# Nanobody mutations against a YCII-related domain-containing protein

Target, a YCII-related domain-containing protein from Chlorellaceae: MQASAASGNTYHVLQYKFVPDMETKRAPVRQAHLDYLKNLADEKKLAMGGALVEPLDSSLLIFRNISKEEVEKIAVEDPYTKGDLVAEWTVRRYMRVVGDAE

Starting nanobody, numbered sequentially rather than by an antibody scheme: QVQLQESGGGLVQAGGSLTLSCAVSGLTSSLQTVGWFRQAPGKEREFVAAILVSIGATYYTDSVKGRFTISRDNAKNTVFLQMNSLKPEDTAVYYCAASRSSTYSLRPSDNLFNYWGQGTQVTVSS

Predicted structure:
Amino acid sequence: MQASAASGNTYHVLQYKFVPDMETKRAPVRQAHLDYLKNLADEKKLAMGGALVEPLDSSLLIFRNISKEEVEKIAVEDPYTKGDLVAEWTVRRYMRVVGDAE
Amino acid sequence: QVQLQESGGGLVQAGGSLTLSCAVSGLTSSLQTVGWFRQAPGKEREFVAAILVSIGATYYTDSVKGRFTISRDNAKNTVFLQMNSLKPEDTAVYYCAASRSSTYSLRPSDNLFNYWGQGTQVTVSS
Repeated sequence: MQASAASGNTYHVLQYKFVPDMETKRAPVRQAHLDYLKNLADEKKLAMGGALVEPLDSSLLIFRNISKEEVEKIAVEDPYTKGDLVAEWTVRRYMRVVGDAE
Repeated sequence: QVQLQESGGGLVQAGGSLTLSCAVSGLTSSLQTVGWFRQAPGKEREFVAAILVSIGATYYTDSVKGRFTISRDNAKNTVFLQMNSLKPEDTAVYYCAASRSSTYSLRPSDNLFNYWGQGTQVTVSS
């Protein structure tokens, strides 16, 4: 794919839509989820991850240089997904036009 | 253009089994999720099952878990719904649906899916 900037990196976006009352419901699994994301960041797979707040209803996770299939597996295995806290997720290829997400 | 053709519907007694097929043609390489919905008389269309084409992961509505299995044959661009232990409540028109996105939902709605077949009738008699 030649859509990436000069670096040649490829990106995929994983979007979560959370269940209602996520702030309360995530409590038992939140640390496991954060550890899961931290490991992916340490492996240089997750370039940026976070939640949309006010309200807390969704998450956007930007992955670098891994296949769509790997991102799908990451989503399936996420403690939040396994805990039925993710009402919906989607994975799409992302073309970085600007910004330094390494 | 993508076309979806269902087949395999029919009349079956409660406790019986039936296999539905969905033949997918056209721009099939763009399809990332394929699934089944159903609509009983007087009810809204509801999700039954889906499969992520790339990794083969599957997900189901609660009422069919353990009884229905979605699968695919990559060589023939065909997705199947094996329905076992059928109940009269499973009576519906079954629709094949597909999405250009890899998508998952606990309660998928119609708008997650871009393409739809014409439907096949399944009738389960008591």

All structures and binding effects were computed, not measured.

## Round 1: S54V and Y104F

Binder S54 in CDR2 hydrogen-bonded to target K68 and E72 and touched E69, while Y104 in CDR3 lay against target W89 and paired with its backbone. When S54V and Y104F were modeled, the complex was destabilized. No reliable pose emerged. Both mutations removed a hydroxyl, possibly costing hydrogen bonds at position 54, but their effects could not be separated.

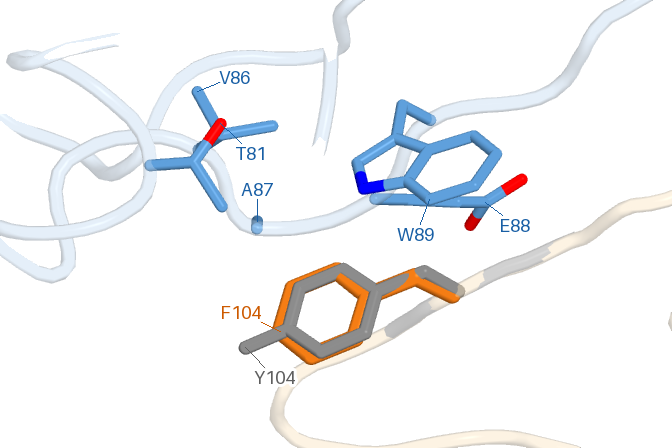
Y104F near target V86, A87, E88 and W89, with the old side chain gray, the new one orange and target residues blue. Here and below, any dashes link polar atoms that lie close in one sampled model; the discussion ignores those that don't recur across predictions.

## Round 2: Y104K and L106W

In CDR3, Y104 contacted target W89, and L106 touched target D84, V86 and A87, sharing a backbone hydrogen bond with A87. Y104K and L106W in the binder greatly weakened predicted binding. The variant could not be placed with confidence. Trading an aromatic ring for a charge, or crowding the site with tryptophan, may have been responsible.

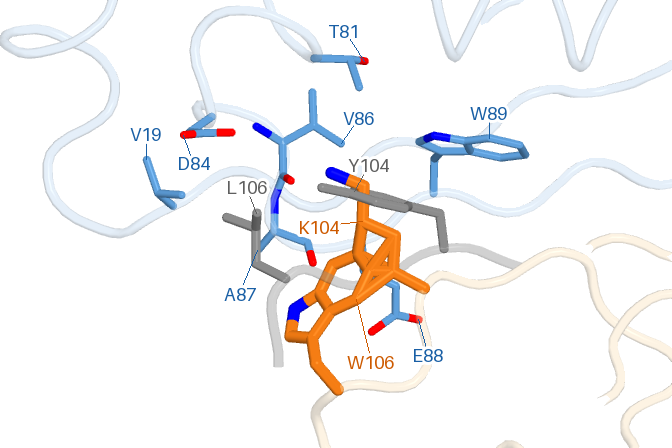
Y104K and L106W laid onto the earlier pose, near target V19, D84, V86, A87 and W89.

## Round 3: I55Q and T103F

Binder I55 in CDR2 rested on target helix residues E69, E72 and K73, while T103 in CDR3 only grazed target W89 and T90. With I55Q and T103F, predicted binding got much worse. The new contacts were uncertain. Glutamine may have fitted the helix less well than isoleucine, though the added ring could also have interfered.

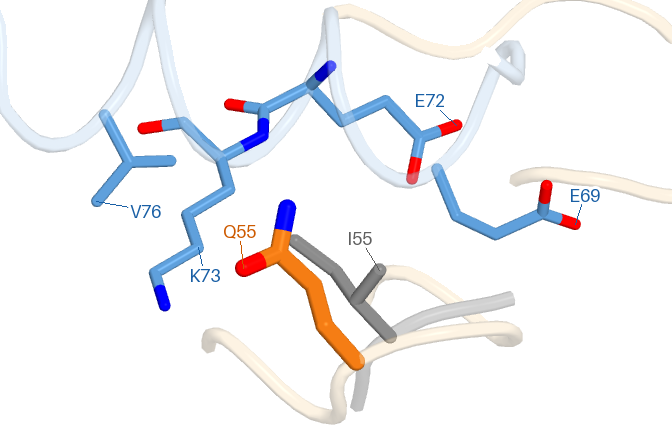
I55Q beside target E69, E72, K73 and V76.

## Round 4: L52Y and I55T

In CDR2, L52 leaned on target W89, and I55 on target E69, E72 and K73. The variant with L52Y and I55T had far lower predicted affinity than the best design so far, still the starting sequence. Its pose was too uncertain to show whether the larger tyrosine or the smaller, polar threonine mattered more.

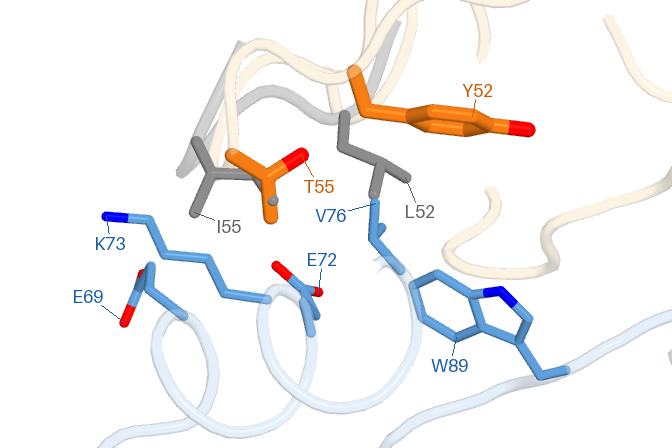
L52Y and I55T near target E69, E72, K73, V76 and W89.

## Round 5: L52V and A57F

Binder L52 touched target W89, while A57, also in CDR2, had no lasting contact. Taken together, L52V and A57F appeared to favor binding strongly in the prediction, and both were carried forward. V52 only brushed target E72 and W89, but F57 settled against target V76, and binder T103 gained a hydrogen bond to target T90. The ring plausibly covered a hydrophobic patch beyond alanine's reach, although neither mutation was tried alone.

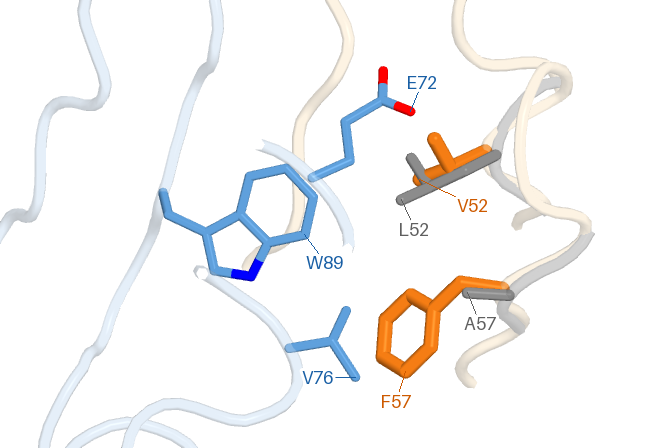
L52V and A57F near target E72, V76 and W89.

## Round 6: S105A and R107P

In CDR3, S105 hydrogen-bonded to the backbone of target A87 and touched E88, while R107 grazed target A87. When S105A and R107P were modeled, the complex was strongly destabilized.

A105 still touched target E88 but lacked the hydrogen bond, and P107 made no stable contact. Binder F57 reached target W89, yet L106 lost its packing against target V86 and A87, and binder T103 its bond to target T90. The missing hydroxyl or proline's rigid backbone may have shifted the loop.

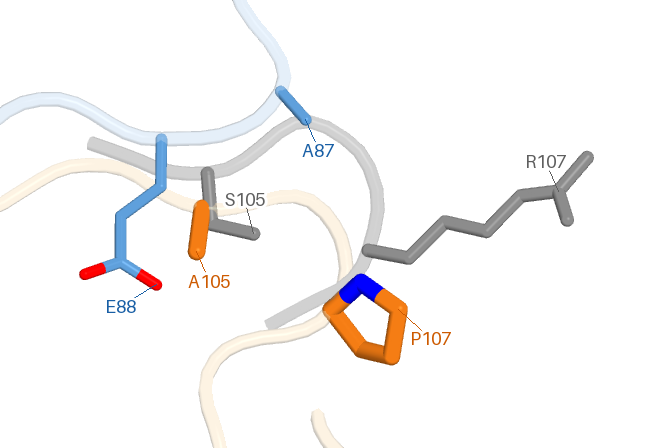
S105A and R107P near target A87 and E88.

## Round 7: L31I

L31 in CDR1 had no persistent target contact. L31I in the binder left predicted binding about the same and was not kept. Isoleucine did not engage the target either, which probably explained the indifference.

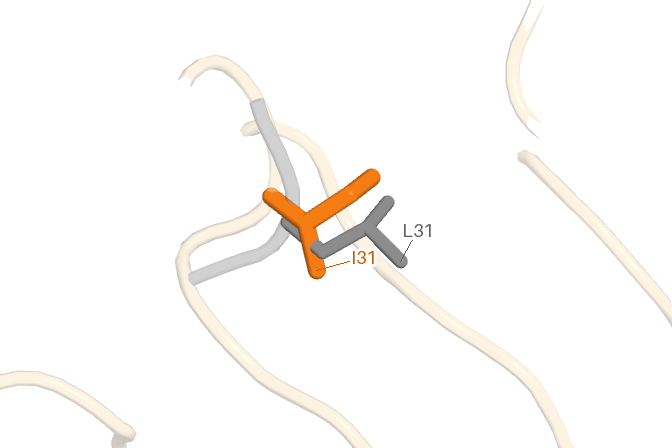
L31I, with no target residue close enough to draw.

## Round 8: Q32W and L112Y

Q32 in CDR1 lay against target K68 and hydrogen-bonded to it, while L112 in CDR3 touched target E88. With Q32W and L112Y, modeled binding got much worse.

Y112 added a hydrogen bond to target E88, and the backbone of binder L31 bonded to target K68. However, W32 made no lasting contact, and the bonds from binder S54 to target K68 and binder T103 to target T90 disappeared. Disrupting the polar network around K68 may have outweighed the gains, but neither mutation was isolated.

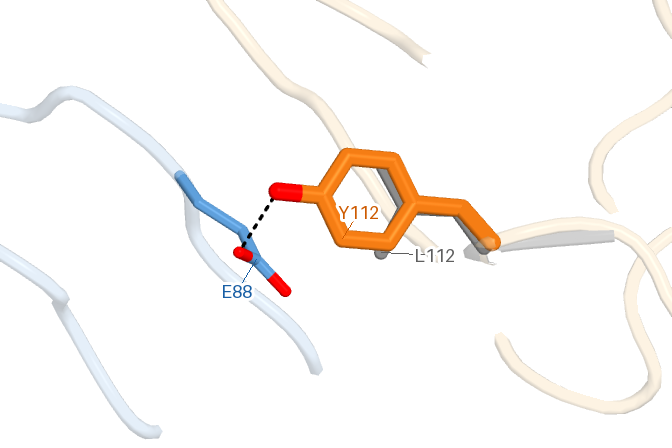
L112Y beside target E88.

## Round 9: Y104T

Binder Y104 lay against target W89, with their backbones hydrogen-bonded. Variant Y104T had far lower computed affinity than the best design so far. Threonine only skimmed target residues V86 through W89, and binder S54, S102 and T103 lost hydrogen bonds to target K68, V91 and T90, respectively. The spread of these losses suggested that the aromatic ring helped seat CDR3 along the target strand.

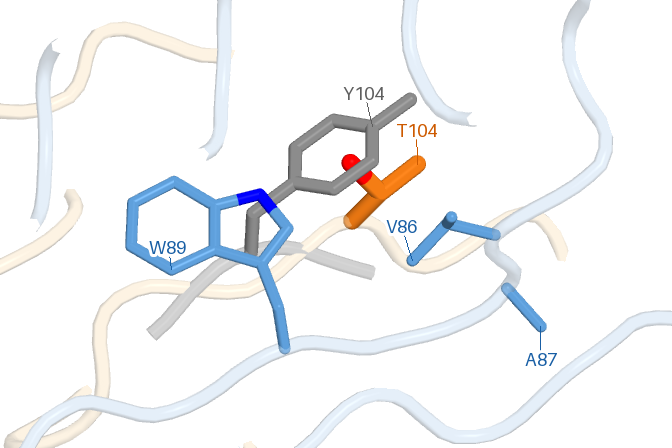
Y104T near target V86, A87 and W89.

## Round 10: L106R

Binder L106 touched target V86 and A87 and shared a backbone hydrogen bond with A87. Taken on its own, L106R was predicted to favor binding, and it was carried forward.

R106 kept both interactions with target A87 but no longer packed against V86. Binder F57 gained contact with target W89, while binder S105 lost its bond to target A87. Arginine's positive charge may have suited nearby target D84, though no salt bridge appeared and the contacts did not clearly explain the gain.

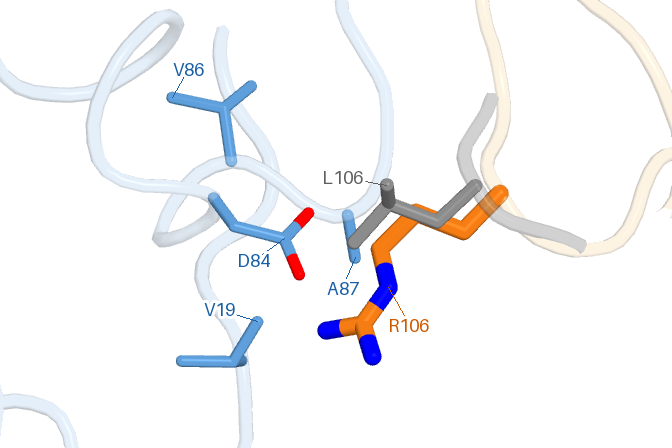
L106R near target V19, D84, V86 and A87.

## Round 11: N111E

N111 in CDR3 made no stable contact with the target. When N111E was modeled, the complex was essentially unaffected, and the mutation was dropped. Glutamate found no target partner either, so its charge probably lay outside the interface.

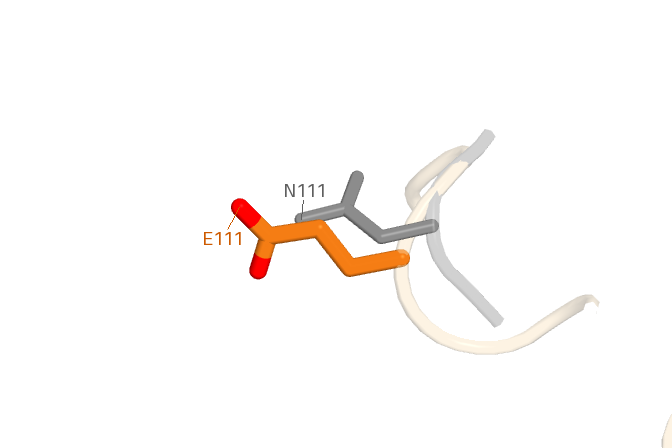
N111E, with no target residue near enough to show.

## Round 12: S105G

By this point, binder S105 simply rested against target E88. S105G in the binder greatly weakened predicted binding. Glycine made only glancing contact with target A87 and E88, binder F57 came off target W89, and binder T103 lost its bond to target T90. Removing the side chain likely cost packing and made the loop more flexible.

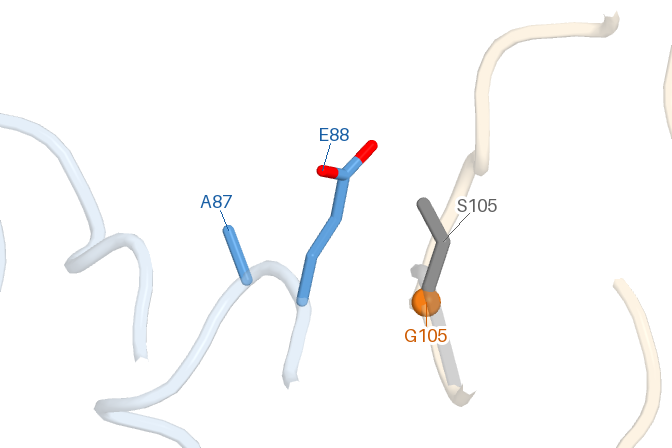
S105G beside target A87 and E88.

## Round 13: I55T

Binder I55 lay across target E69, E72 and K73. With I55T alone, predicted binding got much worse. Threonine kept target E69 and E72 but lost K73. These charged residues have nonpolar stems, which the larger isoleucine probably covered better, a reading consistent with rounds 3 and 4.

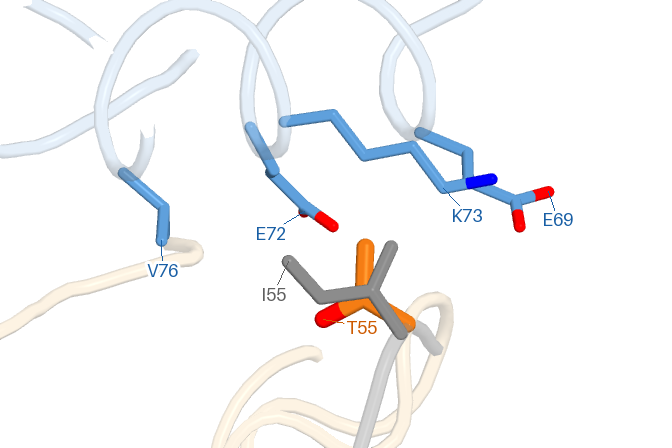
I55T beside target E69, E72, K73 and V76.

## Round 14: S105H

Binder S105 sat against target E88. Variant S105H had far lower predicted affinity than the best design so far. Histidine touched target E88 and hydrogen-bonded to it, but binder L112 lost its own contact there. Together with the glycine and alanine variants, this suggested a tight site suited to serine's small, polar side chain.

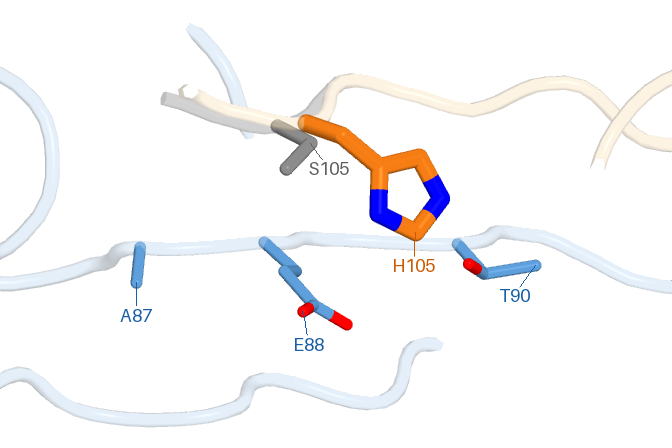
S105H near target A87, E88 and T90.

## Round 15: S102K

S102 in CDR3 touched and hydrogen-bonded to target E72, and paired with the backbone of target V91. Taken on its own, S102K appeared to disfavor binding strongly in the model.

Lysine formed a salt bridge with target E72, and binder K65 formed another with target D84. However, the backbone bond to target V91 vanished, and binder Q32 and S54 lost their hold on target K68. Accommodating the long side chain probably displaced the binder, at a cost the new charge pairs could not repay.

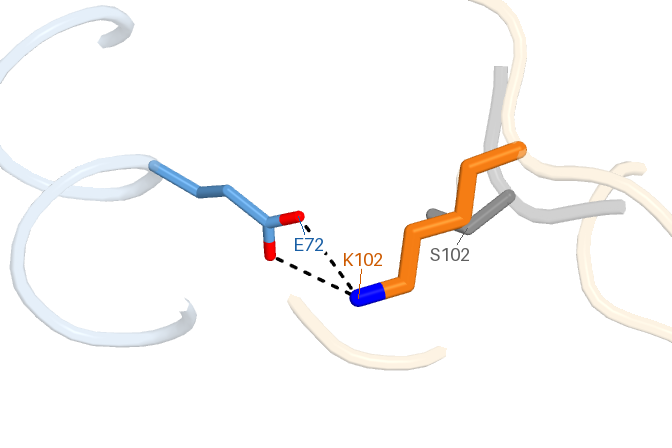
S102K beside target E72, with the old binder laid onto the new pose.

## Round 16: S101I

S101 in CDR3 only brushed target T90. When S101I was modeled, the complex was stabilized, and the mutation was carried forward. Isoleucine lay against target T90 and R92, although binder T103 lost its hydrogen bond to T90. The branched hydrophobic side chain likely covered strand surface that serine had left exposed.

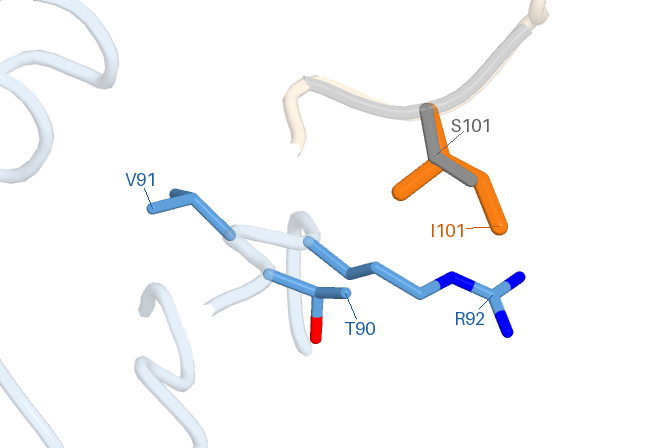
S101I near target T90, V91 and R92.

## Round 17: S30T

S30 in CDR1 had no lasting target contact. With S30T, predicted binding stayed about where it was, and the mutation was not kept. Threonine also remained unengaged, so its extra methyl presumably had no target surface to cover.

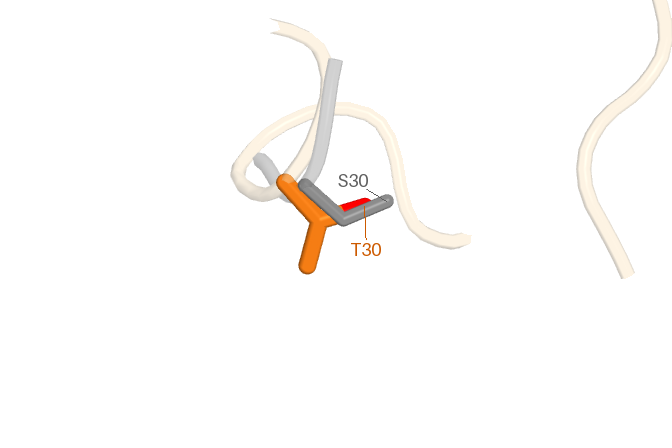
S30T, with no target residue within drawing range.

## The best design and what this target wants

The best design overall carried L52V, A57F, S101I and L106R: QVQLQESGGGLVQAGGSLTLSCAVSGLTSSLQTVGWFRQAPGKEREFVAAIVVSIGFTYYTDSVKGRFTISRDNAKNTVFLQMNSLKPEDTAVYYCAASRISTYSRRPSDNLFNYWGQGTQVTVSS

It was predicted to bind far better than the starting nanobody, and its interface was modeled with confidence.

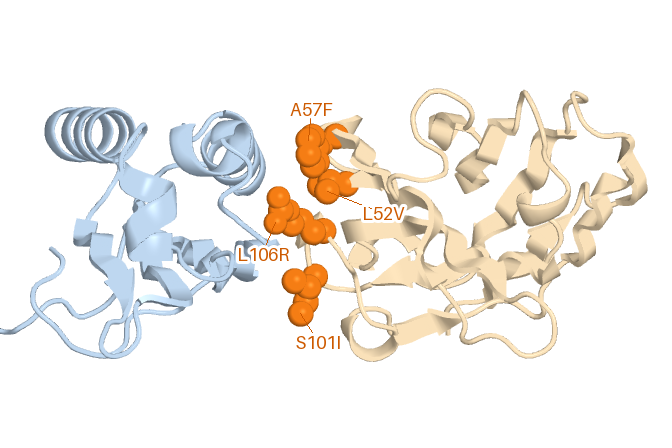
The final complex, with the target pale blue, the binder pale orange and the side chains changed by L52V, A57F, S101I and L106R as orange spheres.

The predictions favored a CDR3 running along the target strand, with binder S102, Y104 and R106 paired to the backbones of target V91, W89 and A87. In the final model, binder T103 and R106 also hydrogen-bonded to the backbones of target W89 and D84, respectively. The preferred binder side chains were a branched hydrophobe at 101, small serines at 102 and 105, an aromatic ring at 104 and arginine at 106, with L112 resting on target E88.

Against the target helix, the predictions favored polar binder residues, Q32 and S54, for hydrogen bonds to target K68, and hydrophobic I55 across target E69, E72 and K73. Binder F57, introduced together with V52, covered target V76 and W89.

They disfavored shrinking binder I55 or Y104 to threonine, lengthening S102 to lysine, and either removing or enlarging the side chain of S105. New hydrogen bonds or salt bridges did not rescue variants that disrupted the surrounding contacts, and mutations at the noncontacting binder positions 30, 31 and 111 offered no predicted gain.